# Fitting a nanobody to a loop-rich site on a RusA endonuclease

A site built largely from loops asks a binder to cover nonpolar side chains while also satisfying the exposed backbone and charges between them. The target here, a RusA family crossover junction endodeoxyribonuclease from Nitrobacteraceae, posed this problem with a surface where tryptophan, valine and proline lay among acidic and basic residues.

Target sequence: MTFPVEIRIDETPVSLQARAESKANWKDRVRRAVDQTLDLSGWATESPVAVTIFYFPDGPMIGDVDNIVKLILDGMKPRVYVDDAQVYRVVAQKFEPDEPSEFTNPTESLAAAIDADRPMVYIRIDSRSTQELQ

Starting nanobody (VHH) sequence: EVQLVESGGGLVQAGGSLRLSCAASGFTVGDNVNYWYRQAPGKEREWVAAIMTDGSTYYADSVKGRFTISRDNSKNTVYLQMNSLKPEDTAVYYCNVARRIGRRPFRFYWGQGTQVTVSS

The two are predicted to dock like this:
């Protein structure tokens, strides 16, 4: 697969504290979005990955931003990576409608997420080779 | 040395069934994550199914409800039961294992593949 992988989901993310059925349905929604984005070609990465999660709620967020992380990471396996142990960095940030924000040189996918109707979840996965980081 | 040997492929009519086997040596299948992939002529290799160390299973949407991944630890073998086969299931099927070695998160090992042909 080619990195970065960028996924947009036009739904409110489900909290780790939610009911089991809601959590299962949300993980399946994430997994389907991964499958649609990856076009079923290629295989999971052996490499460490970094995951960025930007959540654009339609109003003030109910609940804590960190509670949306785990179910999204679970939805990335087994297609993007084999196990959460490959994730070396997670960035999770909310962007409520009335808060100022600036994005420098957003990708087309991020720009589409910023401009889309809310709620919107943008997920980016970067894979790094064993080469040294700058 | 890690080896994976696929078997059970062949020619089958649409609506039929096949069971693929992946016999492993050099590691224990139950301690690792195992995948099935397939590659049709002129297409990229695509994911079919996975079985995790805890026994959780996952499937591509195109095969859900028709295919079942399983393993038998006593035979050190991973299986793919394929029911209600369709011509679009025609491909070479590859077994894969994701092993953690040392500090590396994972290393992938591939079998040589087994041909499945579904006639209409």

All complexes were modeled, and all binding outcomes were predicted from them rather than measured. Residues are numbered sequentially along each chain, without an antibody numbering scheme.

At the outset, the binder's framework lay against target residues L40 to A44, its CDR1 and CDR2 loops met target P78, and its CDR3 loop covered target V82 and its surroundings. Each step made one change to the working design, the best design found up to that point.

## 1. R104K

The complex with the R104K variant was predicted to be about as tight as that with the starting design. Neither arginine nor lysine at this CDR3 position held a lasting contact with the target. Nearby, binder F106 gained packing against target E46, while binder F108 lost its backbone hydrogen bond to that residue. The change was not kept.

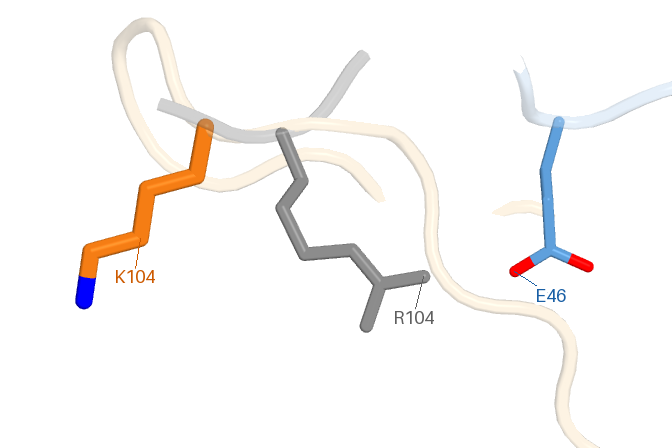
R104K is shown near target E46, with the old side chain gray, the new one orange and the target blue. In every panel, a dashed line is a polar contact in that particular model; the discussion ignores those that don't recur across predictions.

## 2. P105Y

The P105Y variant engaged the target more strongly in the prediction than the working design did. Proline in CDR3 had touched only target P48, whereas tyrosine lay against both S47 and P48, and binder R104 now reached target P48 and Y88. A better-seated loop may have outweighed the losses elsewhere, which included a hydrogen bond from binder Y37 to the backbone of target A44. P105Y was carried forward.

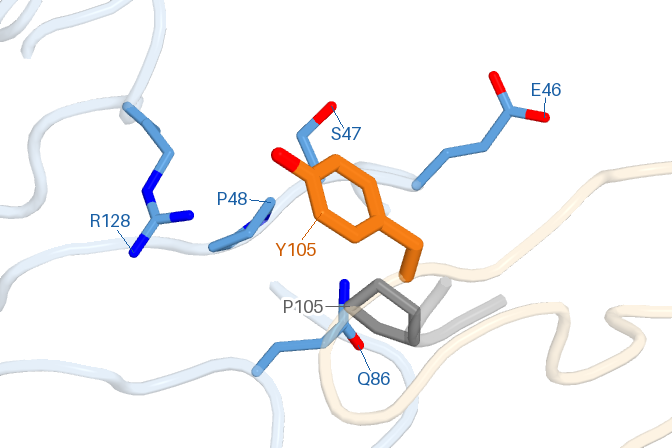
P105Y is shown with target E46, S47, P48, Q86 and R128.

## 3. Y105N

Against the working design, Y105N was a likely tie in predicted binding. Asparagine kept the contact with target P48 but gave up S47. This suggested that the previous gain owed more to removing proline than to adding an aromatic ring. Tyrosine stayed.

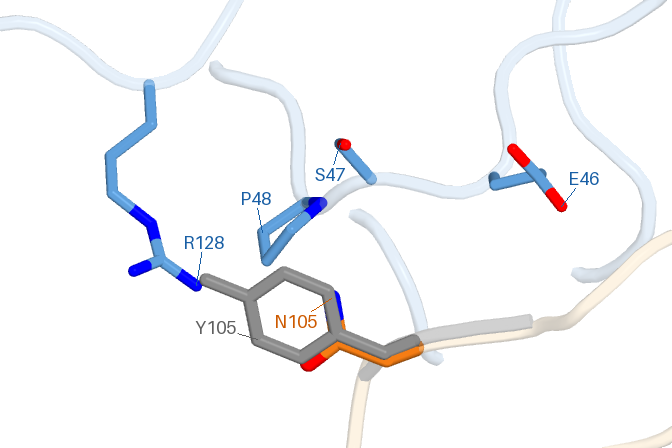
Y105N is shown with target E46, S47, P48 and R128.

## 4. F108T

F108T was predicted to be neutral for binding. The CDR3 phenylalanine had rested against target W43, A44, E46 and V82. Threonine touched only E46, keeping the backbone hydrogen bond to it and adding a second hydrogen bond. The polar gain plausibly offset the lost packing, and the change was not adopted.

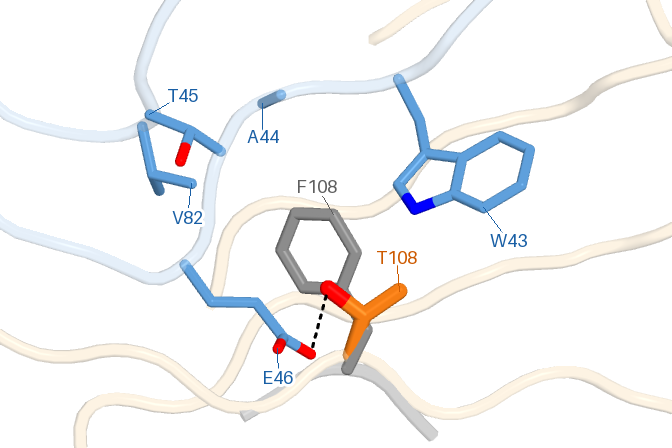
F108T is shown among target W43, A44, T45, E46 and V82.

## 5. F106L

Adding F106L was expected to weaken binding. Leucine preserved this CDR3 residue's backbone pairing with target E46 and its packing against V82 and Q86, but no longer reached D83. It may have fitted this patch less well than the flat ring, and phenylalanine was retained.

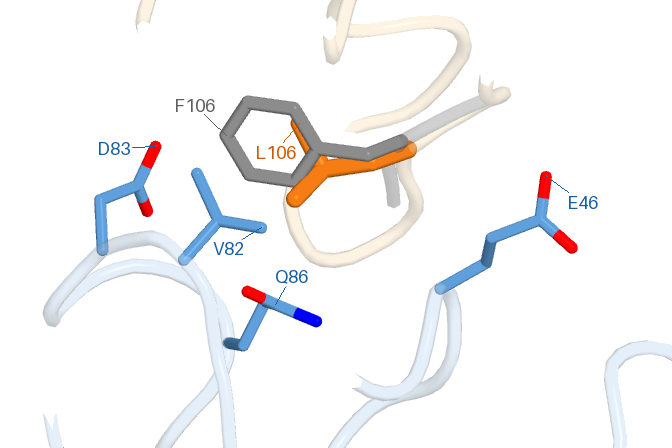
F106L is shown with target E46, V82, D83 and Q86.

## 6. R104M

With R104M, modeled binding appeared enhanced. In the working design, arginine lay against target P48 and Y88 and formed hydrogen bonds to the backbone of A85 and V87. Methionine gave up those bonds and packed against target P48 and Q86. One interpretation was that a flexible, uncharged chain covered this surface without the cost of stripping water from a charge. R104M joined the working design.

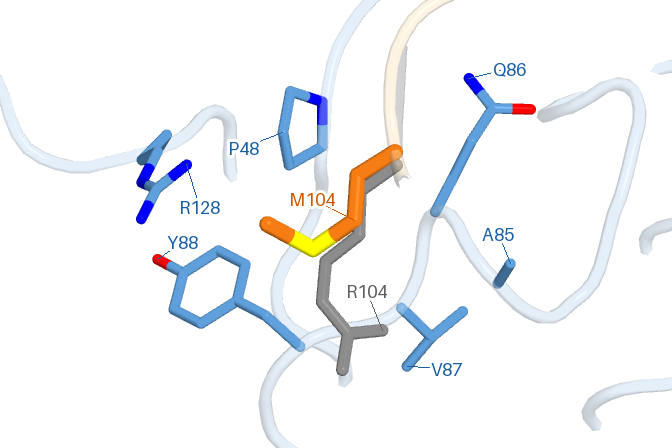
R104M is shown with target P48, A85, Q86, V87, Y88 and R128.

## 7. Y58F

The Y58F complex was computed to be about as tight as that of the working design. Both rings at this CDR2 position rested on target R31 and P78, so the hydroxyl seemed to contribute little. Tyrosine remained.

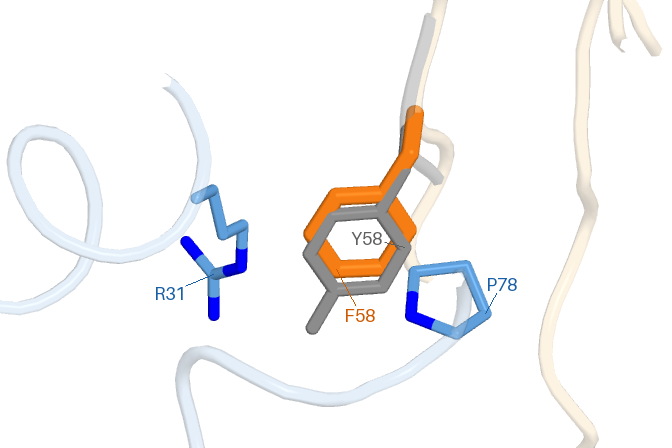
Y58F is shown beside target R31 and P78.

## 8. Y58L

The Y58L variant was predicted to engage the target about as strongly as the working design did. Leucine still contacted target R31 and P78, suggesting that no ring was required. Binder R45 lost contact with target W43, and binder A50 with target P78, at no evident cost. The change was set aside.

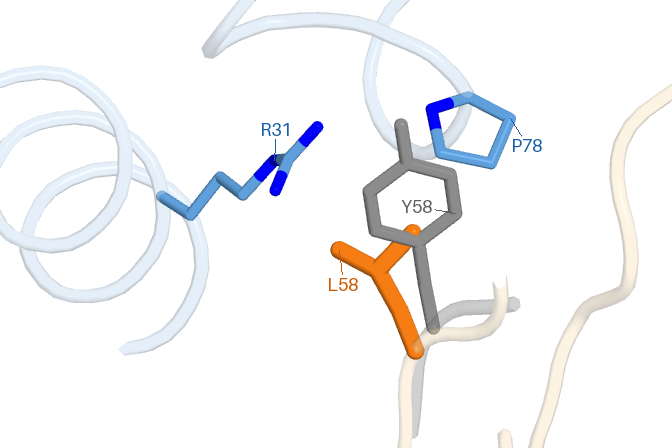
Y58L is shown with target R31 and P78.

## 9. Y58Q

Y58Q likely tied with the working design on predicted binding. Glutamine maintained packing against target R31 and P78 and added a hydrogen bond to the backbone of K77, while binder R45 and A50 lost the same contacts as with leucine. The position seemed to accept varied chemistry, and tyrosine was left in place.

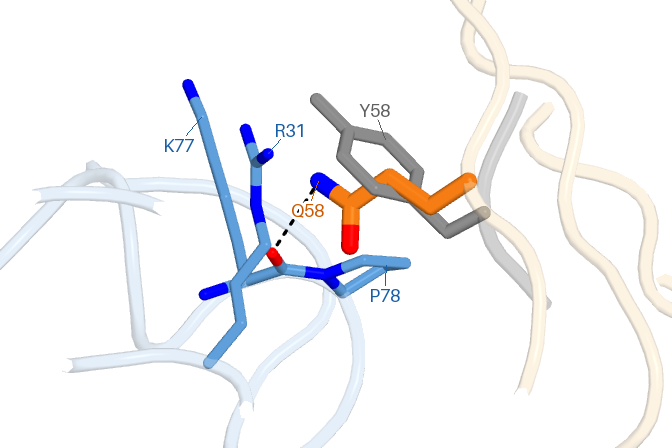
Y58Q is shown with target R31, K77 and P78.

## 10. A98F

A98F was predicted to be severely detrimental to binding. The small CDR3 alanine had touched only target V82, whereas phenylalanine also reached E46 and Q86. However, binder R100 lost its salt bridge to target D83, and binder Y105 came away from target S47 and P48. The ring probably displaced the surrounding loop to make room for itself, and the change was rejected.

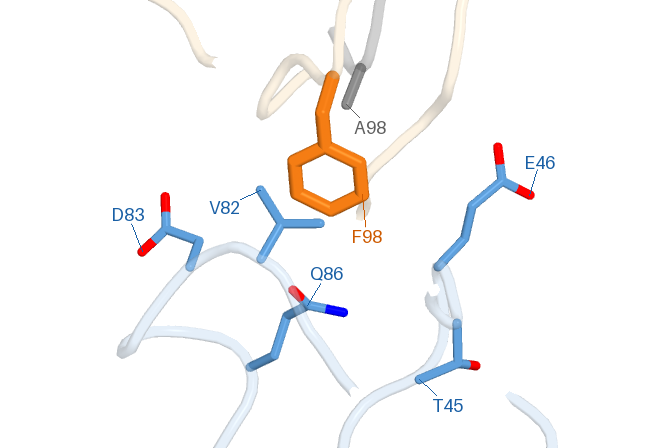
A98F is shown among target T45, E46, V82, D83 and Q86.

## 11. F106K

Introducing F106K was expected to make binding weaker. Lysine retained the backbone bond to target E46, packed against E46, V82 and Q86, and formed a salt bridge with D83. That ion pair may not have repaid the cost of placing a charge against a partly nonpolar patch. Phenylalanine stayed.

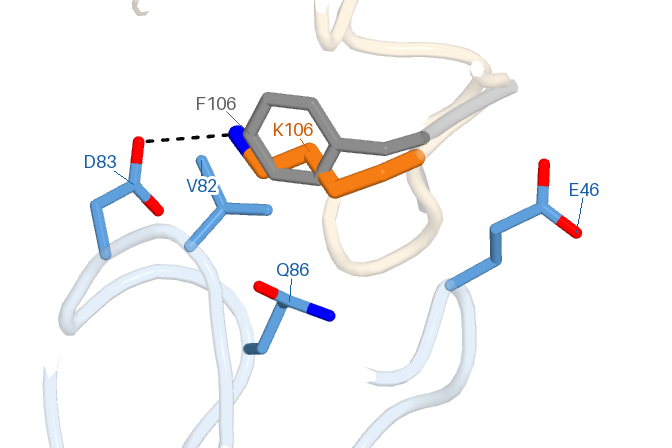
F106K is shown with target E46, V82, D83 and Q86.

## 12. F108H

In the presence of F108H, predicted binding appeared stronger. Histidine gave up packing against target A44 and V82 but formed a hydrogen bond to the A44 backbone, while preserving the contacts with W43 and E46. Threonine had also added a hydrogen bond, but had lost W43, so histidine's advantage plausibly lay in being both a ring and a polar partner. F108H was carried forward.

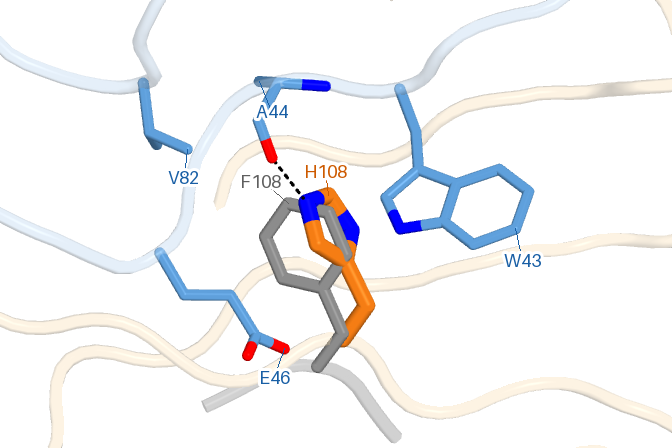
F108H is shown with target W43, A44, E46 and V82.

## 13. Y35L

The Y35L complex was predicted to be less tight than that of the working design. The CDR1 tyrosine had both packed against target P78 and donated a hydrogen bond to its backbone. Leucine, shorter and lacking a hydroxyl, only grazed it. New contacts from binder W47 and A50 to the same proline apparently did not compensate, and tyrosine was retained.

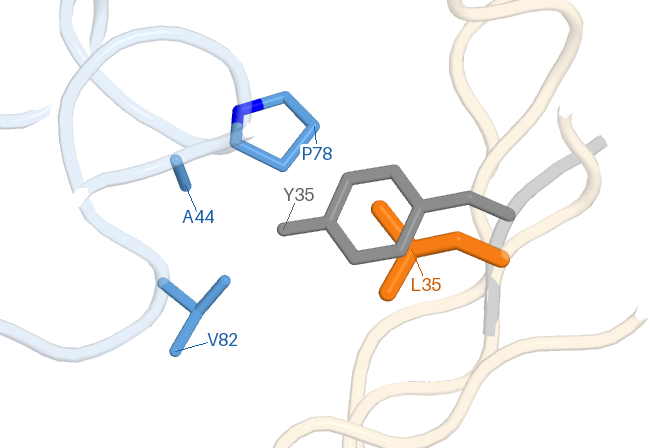
Y35L is shown with target A44, P78 and V82.

## 14. F106V

In the model, the F106V variant engaged the target about as strongly as the working design did, and it was not adopted. Valine kept the backbone bond to target E46 and packed against E46, V82 and Q86, while target D83 lost both the ring contact and its salt bridge with binder R100. Neither interaction therefore seemed essential. The contacts did not explain why valine was tolerated when leucine, tested in an earlier working design, was not.

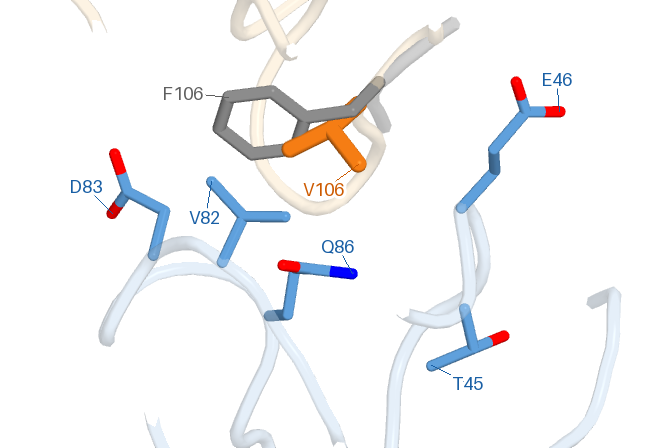
F106V is shown with target T45, E46, V82, D83 and Q86.

## 15. Y105P

Against the working design, the reversion Y105P was a likely loss in predicted binding. Proline kept tyrosine's contacts with target S47 and P48 and added E46, so missing contacts at this position were an unlikely cause. Its rigid backbone may instead have constrained CDR3, where R100 lost its salt bridge to target D83. Tyrosine stayed.

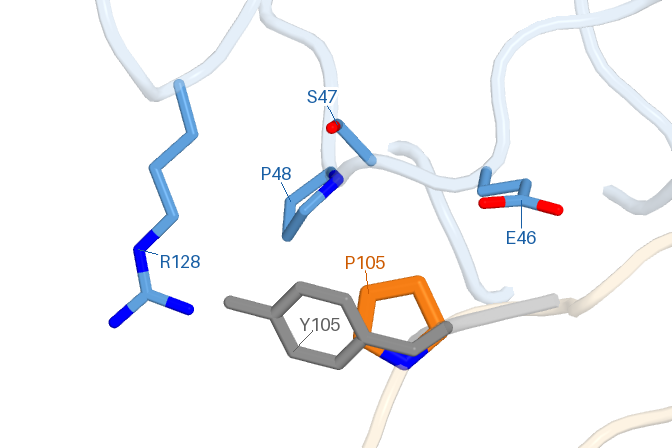
Y105P is shown with target E46, S47, P48 and R128.

## 16. Y59Q

Y59Q was predicted to be neutral for binding. This CDR2 tyrosine only brushed target D35, and glutamine made no persistent contact, consistent with a position at the margin of the interface. The change was not kept.

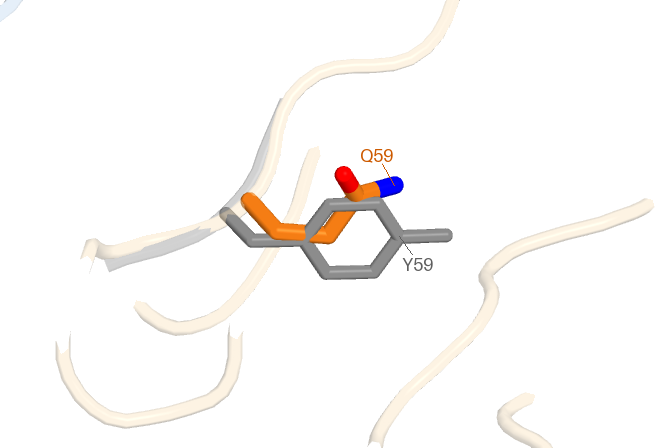
Y59Q is shown with no target residue near enough to be drawn.

## 17. R100K

Adding R100K was expected to leave binding much the same. The CDR3 arginine's salt bridge with target D83 disappeared, and lysine made only glancing contact with A85. The bridge thus seemed to offer little net benefit, and its loss alone was unlikely to explain steps 10 and 15. Arginine remained.

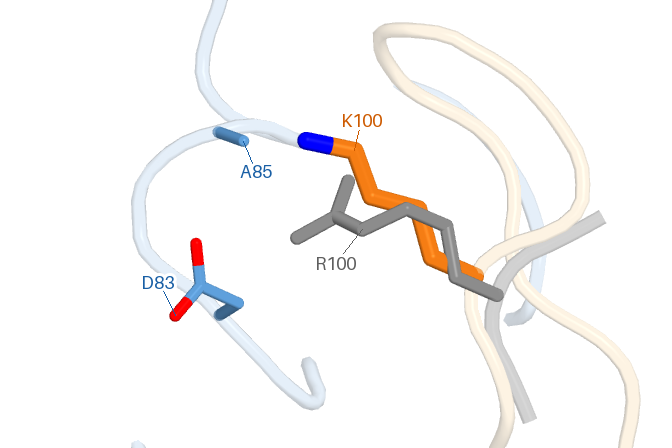
R100K is shown with target D83 and A85.

## The resulting design and the preferences of the site

The best design carried R104M+P105Y+F108H. Its predicted binding was far better than that of the starting nanobody, and its interface was modeled with confidence.

Final sequence: EVQLVESGGGLVQAGGSLRLSCAASGFTVGDNVNYWYRQAPGKEREWVAAIMTDGSTYYADSVKGRFTISRDNSKNTVYLQMNSLKPEDTAVYYCNVARRIGRMYFRHYWGQGTQVTVSS

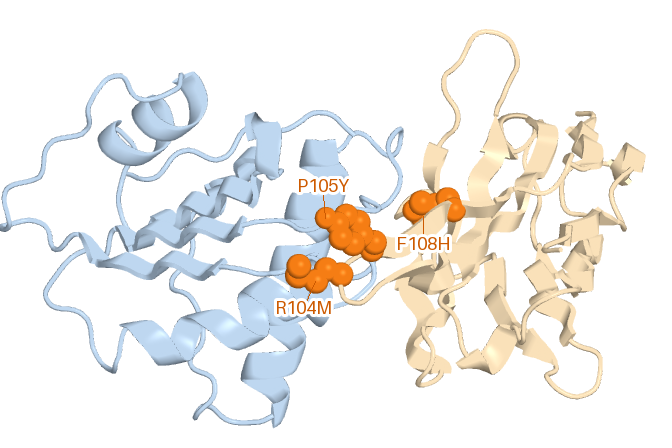
The whole final complex is shown with the target pale blue, the binder pale orange and the side chains of R104M+P105Y+F108H as orange spheres.

The predictions favored a binder that combined packing with hydrogen bonds to the target's exposed backbone. Binder Y35 did both at target P78, H108 bridged target W43, A44 and E46, and F106 paired with the backbone of target E46 while covering V82 and Q86. In the framework, Y37 and W110 met target W43, and W47 bonded to the backbone of target L40, although these positions were never varied.

The favored binder side chains were tyrosine at 35, a small residue such as alanine at 98, uncharged methionine at 104 and the polar ring of histidine at 108. Tyrosine or asparagine served at 105, and phenylalanine or valine at 106, while positions 58, 59 and 100 tolerated every replacement tried. The predictions disfavored leucine at 35, proline at 105, leucine or lysine at 106 and, most strongly, a bulky ring at 98.